# Substitutions in a nanobody against an HNH endonuclease family protein

The surface covered by the binder was a largely helical face of an HNH endonuclease family protein from Mycobacteriales, bordered by loops and the C-terminal tail of the modelled chain. The binder was a 117-residue nanobody.

Target sequence: MDPYSGESLTLAGTYQSVHIDHVYALSAAWDMGAHAWPQETRERFANDVDANLLAVAGHANMAKGDALPGEWMPVEPWRCFYAWRVAVAASTYDLPLTSADLKQLRASARSCPDG

Starting nanobody: QVQLQESGGGLVQAGGSLRLSCAASGSLSSGNLTGWYRQAPGKQRELVAVIYGGRTRYADSVKGRFTISRDNAKNTVYLQMDSLRPEDTAVYYCNAMNLVEDLEVYWGQGTQVTVSS

Predicted starting complex, target first:
Amino acid sequence: MDPYSGESLTLAGTYQSVHIDHVYALSAAWDMGAHAWPQETRERFANDVDANLLAVAGHANMAKGDALPGEWMPVEPWRCFYAWRVAVAASTYDLPLTSADLKQLRASARSCPDG
Amino acid sequence: QVQLQESGGGLVQAGGSLRLSCAASGSLSSGNLTGWYRQAPGKQRELVAVIYGGRTRYADSVKGRFTISRDNAKNTVYLQMDSLRPEDTAVYYCNAMNLVEDLEVYWGQGTQVTVSS
């Protein structure tokens, strides 16, 4: 199941492009401070499967682009999951989020089943 | 200001177990995003495990060996570490972020885990 669009990722009978997305986008991270990181840190960030990578539908990834939560959010059933993943990525690498980003994360967190 | 106190680190033989605790004070609640991270000498901090509400996520390197859990009555998050390996040697840090009320990220001081071969 694609966590951005909510569509099936199966390839049975249809073409479905799957991308590996950086949840906190690389270009956003560059602009927000990664340009000053050691090269090793930037390489780890780019390849961090556990903190910042997610398999998603290609068309949804292209729609997201380099957006952060203040600019783009996945379909509503997946917003709690997405907010959680963004928070993990940002806290792992000490990356900032804007007031608009945080407002969206708060709104999405209130929809989480356990909270 | 929220304070986080890690405990439970120590020296253990490979294959052994440890349980880390992260006790929070201040305004933290069961809605907090809480995670465990580790940093070995000369390496960068890496994610180990996170818990938010009833959901958990683990780094691939620890999946199946480590378990994160929360005791809301004690305002404490645990990391049960089983089948420890020498590569698990690091300072382990907990953090907390309240995504609902407070947008501040808080870190503990760390607890040393050393796994001997």

All structures and effects on binding here were computed, so they are plausible estimates and not measurements. Each step was compared with the parent, meaning the best design up to that point.

## Step 1: A59N

I called A59N a predicted loser for binding the target. Neither the starting design nor this CDR2 variant could be placed reliably on the target, so no contacts explained why the larger, polar side chain fared worse. The binder kept Ala59.

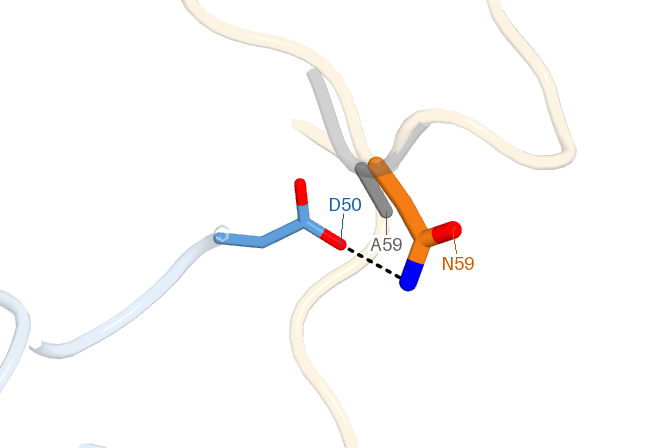
A59N beside target Asp50, with the old side chain gray, the new one orange and the target blue. In every panel, a dashed line is a polar contact in that particular model; only those that persist from model to model count as bonds in the text.

## Step 2: V50L

Taken alone, the V50L variant was expected to bind less tightly than the parent. Leucine lengthened a hydrophobic CDR2 side chain, but the binding geometry stayed uncertain and offered no explanation. Val50 stayed.

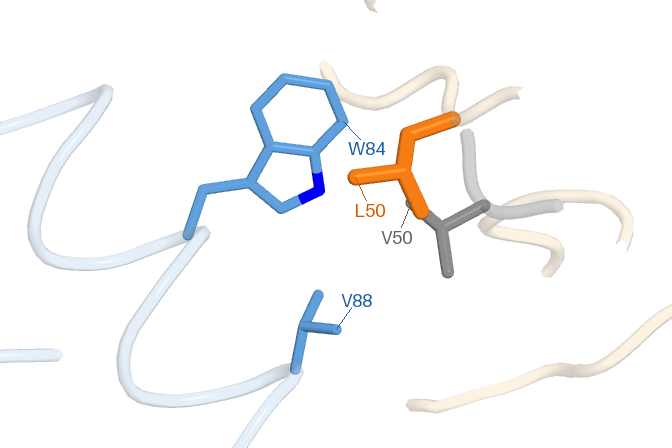
V50L with target Trp84 and Val88.

## Step 3: Y52F/R55Q

According to the structural model, Y52F/R55Q increased binding, and the pair was carried forward. The nanobody now had a credible pose: in CDR2, Phe52 lay against target Trp84 and Cys112, while Gln55 touched and hydrogen-bonded to Trp84. Shedding a hydroxyl and a positive charge may have suited this hydrophobic patch, though neither substitution was tested separately.

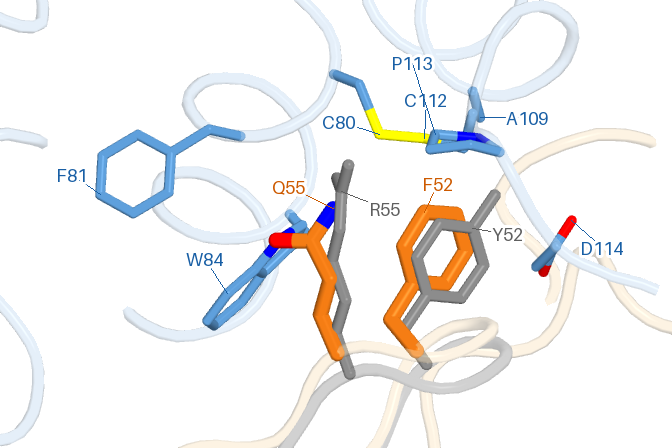
Y52F/R55Q among target residues including Cys80, Trp84 and Cys112.

## Step 4: M97R

For M97R, the predicted outcome was a large loss of affinity. Met97 in CDR3 had only grazed target Ala87, yet the variant no longer had a dependable pose. So faint a contact did not explain the drop, and the parent stood.

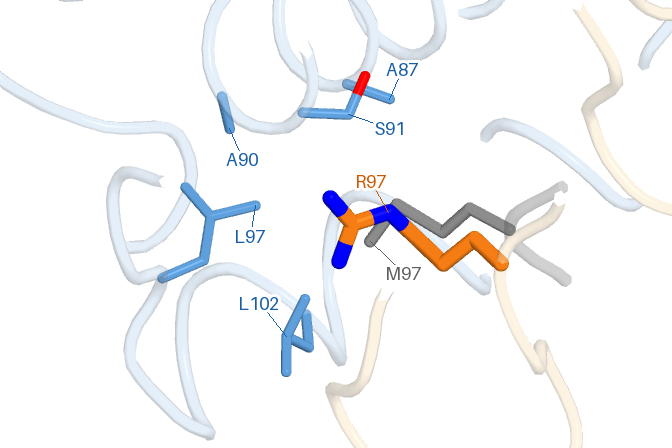
M97R overlaid on the parent's pose, near target Ala87, Ala90 and Ser91.

## Step 5: G31K/G53N

I rated G31K/G53N a winner for predicted binding, and it became the parent. Neither glycine had made lasting contact. Lys31 in CDR1 now hydrogen-bonded to the backbone of target Ala109 and Cys112, and Asn53 in CDR2 to that of Pro113 and Gly115. Together, the new donors probably took advantage of exposed backbone where the target's last helix ran into its tail.

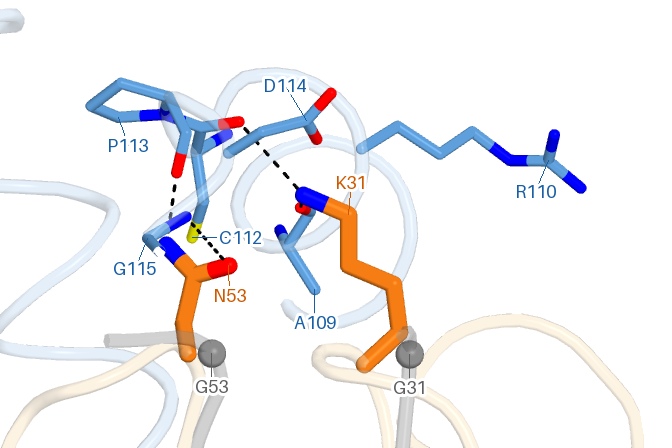
G31K/G53N with target Ala109, Cys112, Pro113 and Gly115.

## Step 6: L103Y

On its own, the L103Y variant was predicted to bind about as tightly as the parent. In CDR3, tyrosine preserved leucine's contact with target Leu102 and also reached target Leu97. The backbone of binder Val100 gained a hydrogen bond to target Arg110, while binder Leu99 left target Ala109. These shifts may have cancelled out, and Leu103 was retained.

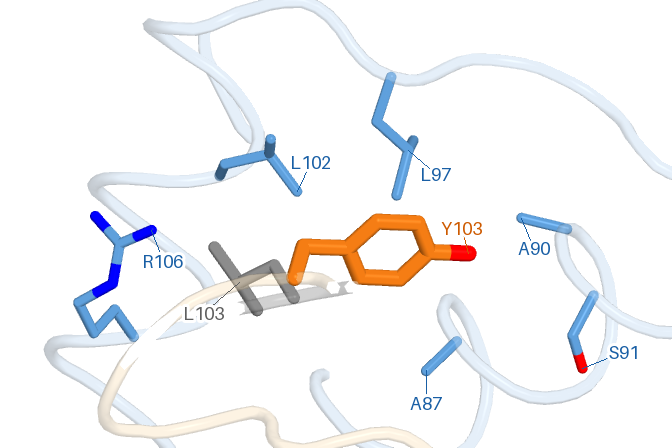
L103Y near target Leu97, Leu102 and Arg106.

## Step 7: V100I

In the model, V100I left binding essentially unaffected. Either CDR3 residue rested against target Ala109 and Arg110 and made a backbone hydrogen bond to Arg106. The extra carbon found no new partner, and the substitution was set aside.

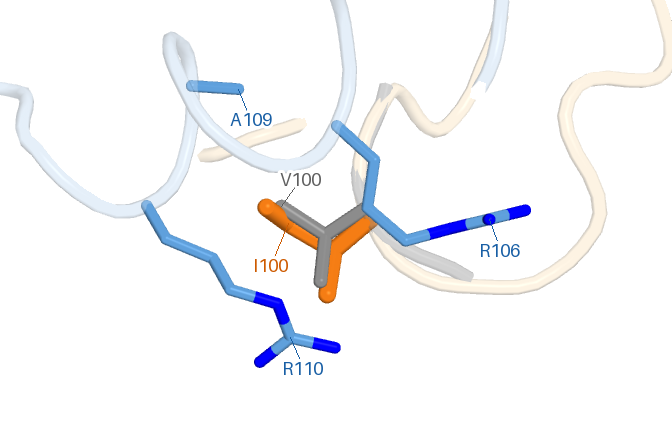
V100I with target Arg106, Ala109 and Arg110.

## Step 8: F52W/L99E

The computed outcome for F52W/L99E was a steep loss of affinity. Binder Trp52 retained target Trp84 and Cys112 and added Cys80. In CDR3, Leu99 had nestled against target Trp84, Ala87 and Ala109, whereas Glu99 merely brushed Arg106. Binder Lys31, Gln55 and Arg57 also lost contacts. Putting a carboxylate at a hydrophobic site was a likely cost, although the bulkier ring could have contributed. Both were discarded.

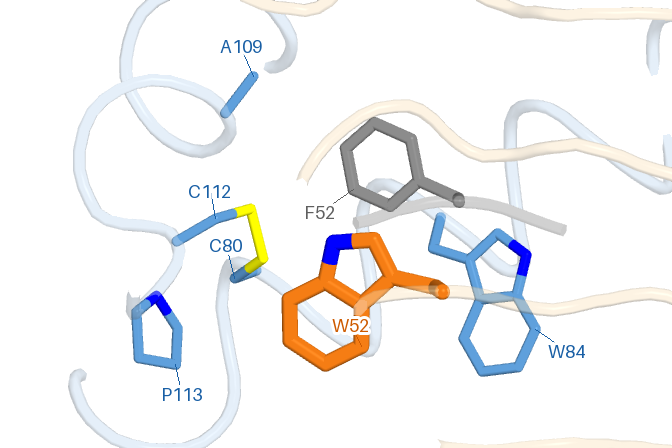
F52W with target Cys80, Trp84 and Cys112.

## Step 9: R57W

I judged R57W a loser for modelled binding. Arg57 in CDR2 had hydrogen-bonded to the backbone of target Val49 and Asp50 and lain along Asp50, Trp84 and the like-charged Arg85. Tryptophan kept only the packing against Asp50, and binder Leu47 and Gln55 lost contacts too. A broad, rigid ring perhaps fitted poorly where a flexible chain had run, and Arg57 stayed.

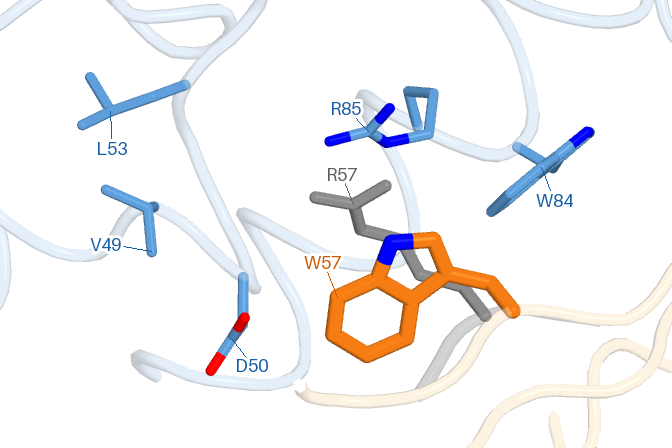
R57W near target Val49, Asp50, Trp84 and Arg85.

## Step 10: V50L/G54S

The V50L/G54S variant was expected to bind far less tightly than the parent. In CDR2, Val50 had sat against target Val88 and Gly54 had skimmed target Gly115, but the variant could not be positioned with confidence and was dropped. Leucine had already fared poorly in step 2, although replacing glycine might also have strained the loop.

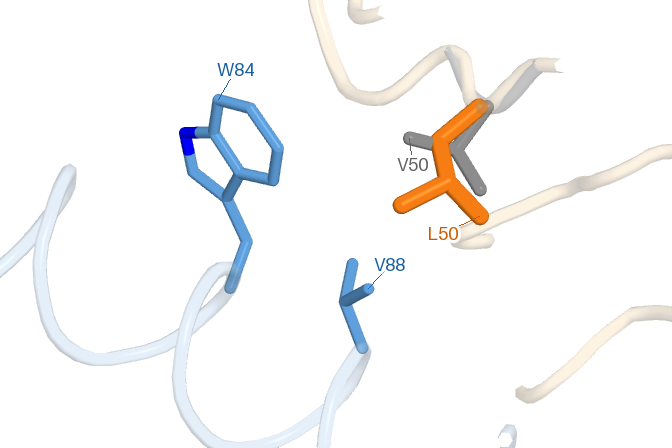
V50L superimposed on the parent's pose, with target Trp84 and Val88.

## Step 11: L33I

According to the model, L33I decreased binding. This CDR1 residue kept target Val88 but exchanged Ala87 for Trp84. Binder Lys31 gained a salt bridge to target Asp114 and lost its bond to Ala109, while binder Val50 and Arg57 lost some packing. Branching nearer the backbone may have shifted the fit across the helix, and Leu33 remained.

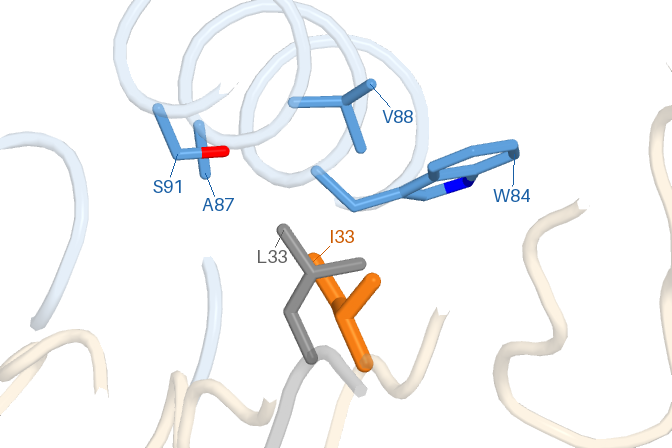
L33I with target Trp84, Ala87 and Val88.

## Step 12: F52I/A59V

For F52I/A59V, the prediction was a large loss of affinity. Binder Phe52 had covered target Trp84 and Cys112, and Ala59 had lightly touched target Asp50. The variant had no trustworthy pose and was rejected. Removing the aromatic ring was a plausible cause, but could not be separated from adding valine.

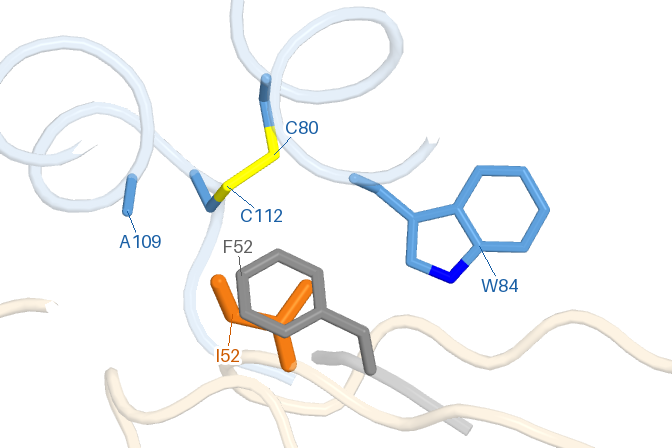
F52I near target Cys80, Trp84 and Cys112.

## Step 13: R57Q

I called R57Q neutral for predicted binding, and the parent stood. Glutamine gave up arginine's hydrogen bonds and touched only target Trp84, but it removed a positive charge beside target Arg85. Binder Lys31 also gained a salt bridge to target Asp114, and Val50 reached Trp84. The hydrogen bonds therefore seemed replaceable, suggesting that their loss alone had not caused the result in step 9.

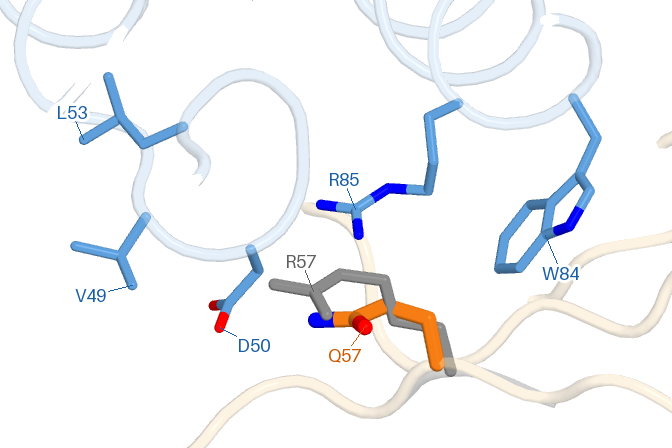
R57Q with target Asp50, Trp84 and Arg85.

## Step 14: M97R

Taken alone, M97R was this time predicted to bind more tightly than the parent, and it was adopted. Where methionine had grazed target Ala87, arginine also brushed Ala90, Ser91 and Leu97. These light contacts hardly explained the gain. The parent differed from that of step 4 only by G31K/G53N, which may have steadied the pose enough to accommodate arginine.

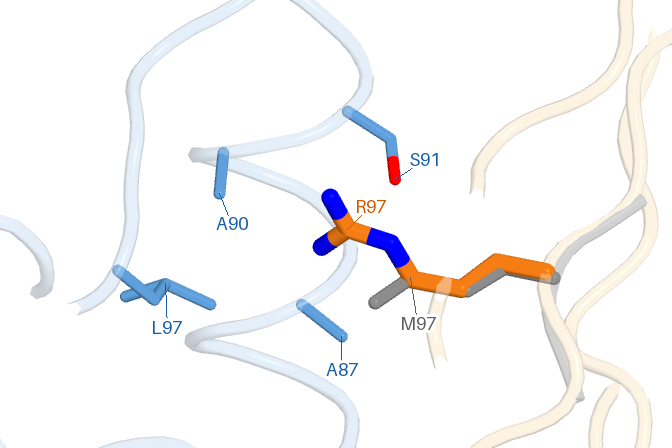
M97R with target Ala87, Ala90, Ser91 and Leu97.

## Step 15: R57Y/V100L

In the structural model, R57Y/V100L sharply decreased binding. Binder Tyr57 hydrogen-bonded to target Asp50 and touched Trp84, but lacked arginine's bonds to the target backbone. Binder Leu100 still met target Ala109 and Arg110 but lost the backbone bond to Arg106. The result echoed step 9, where position 57 was also aromatic, though leucine may have shared the blame. Neither was kept.

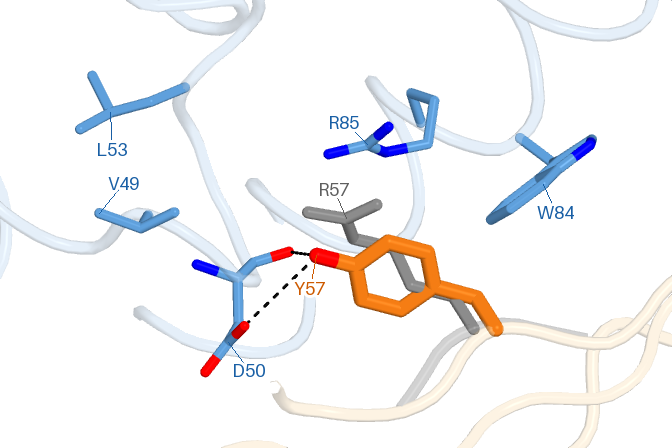
R57Y near target Val49, Asp50 and Trp84.

## Step 16: L99M

For L99M, the predicted outcome was a gain of affinity, and it was carried forward. Methionine kept target Ala87 and Ala109 and traded Trp84 for Ala83. The backbone bond of binder Val100 moved from target Arg106 to Arg110, and binder Leu103 gained target Leu105 and Arg106, although Lys31 lost its bond to Ala109. An unbranched hydrophobic chain probably let CDR3 settle better between the helices.

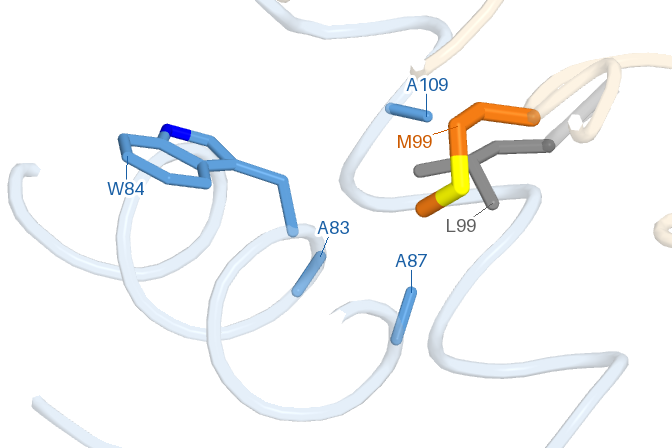
L99M with target Ala83, Trp84, Ala87 and Ala109.

## Step 17: F52L/N53R

I counted F52L/N53R a heavy loser for predicted binding. Binder Leu52 still touched target Trp84 and Cys112. Binder Arg53 replaced asparagine's bonds to the tail with a salt bridge to target Asp114 and a backbone-to-backbone bond with Gly115. Farther away, binder Leu33, Tyr37 and Leu47 lost contacts as others formed, suggesting that the whole nanobody had shifted. The pair was rejected.

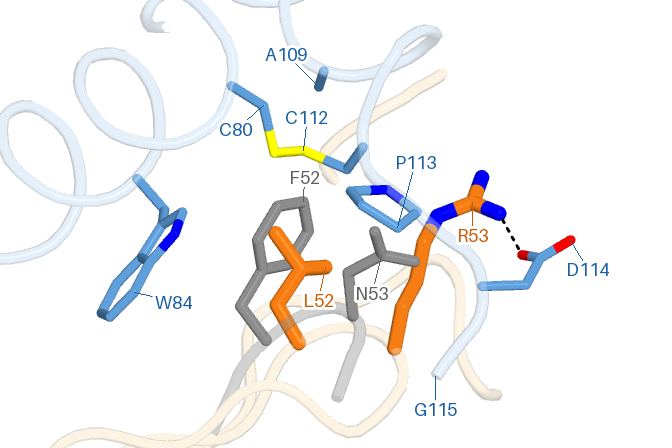
F52L/N53R with target Trp84, Cys112, Asp114 and Gly115.

## What the predictions favored

The best design was that of step 16, G31K/Y52F/G53N/R55Q/M97R/L99M. It had a confidently modelled interface and was predicted to bind far better than the start.

Final nanobody: QVQLQESGGGLVQAGGSLRLSCAASGSLSSKNLTGWYRQAPGKQRELVAVIFNGQTRYADSVKGRFTISRDNAKNTVYLQMDSLRPEDTAVYYCNARNMVEDLEVYWGQGTQVTVSS

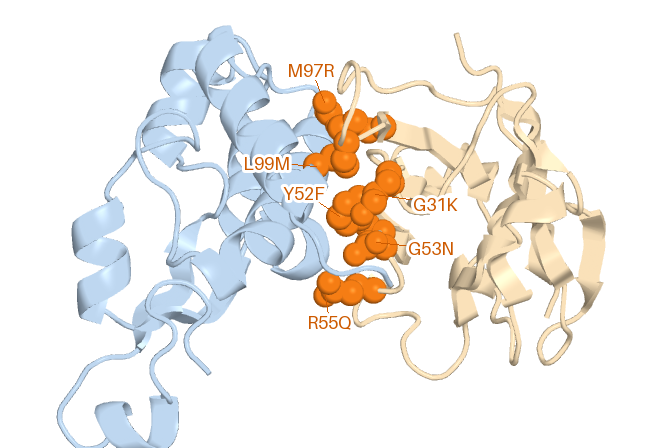
The final complex, with the target pale blue, the binder pale orange and the substituted side chains as orange spheres.

The predictions favored hydrophobic cover for the target's Ala83 to Val88 stretch: binder Phe52 against Trp84, Leu33 and Val50 against Val88, and a flexible Met99 among the alanines. Binder Val100 and Leu103 extended this cover onto the last helix.

Polar side chains suited the rim. Binder Asn53 bonded to the tail's backbone, Gln55 flanked target Trp84, and position 57 accepted arginine or glutamine. Arg97 ended up hydrogen-bonded to target Ser91, but helped only with G31K/G53N in place, even though Lys31 was not among the final contacts. In the binder's framework, the untested Tyr37, Gln44, Arg45 and Glu46 paired with target Thr92, Thr41, Asp94 and Arg44, respectively.

In the binder, the predictions argued against Ile33, Leu50, Trp57 and, in the starting design, Asn59. They also disfavored Glu99, Tyr57, Arg53 and replacing Phe52 with tryptophan, isoleucine or leucine, with the caution that each of these was seen only as part of a pair.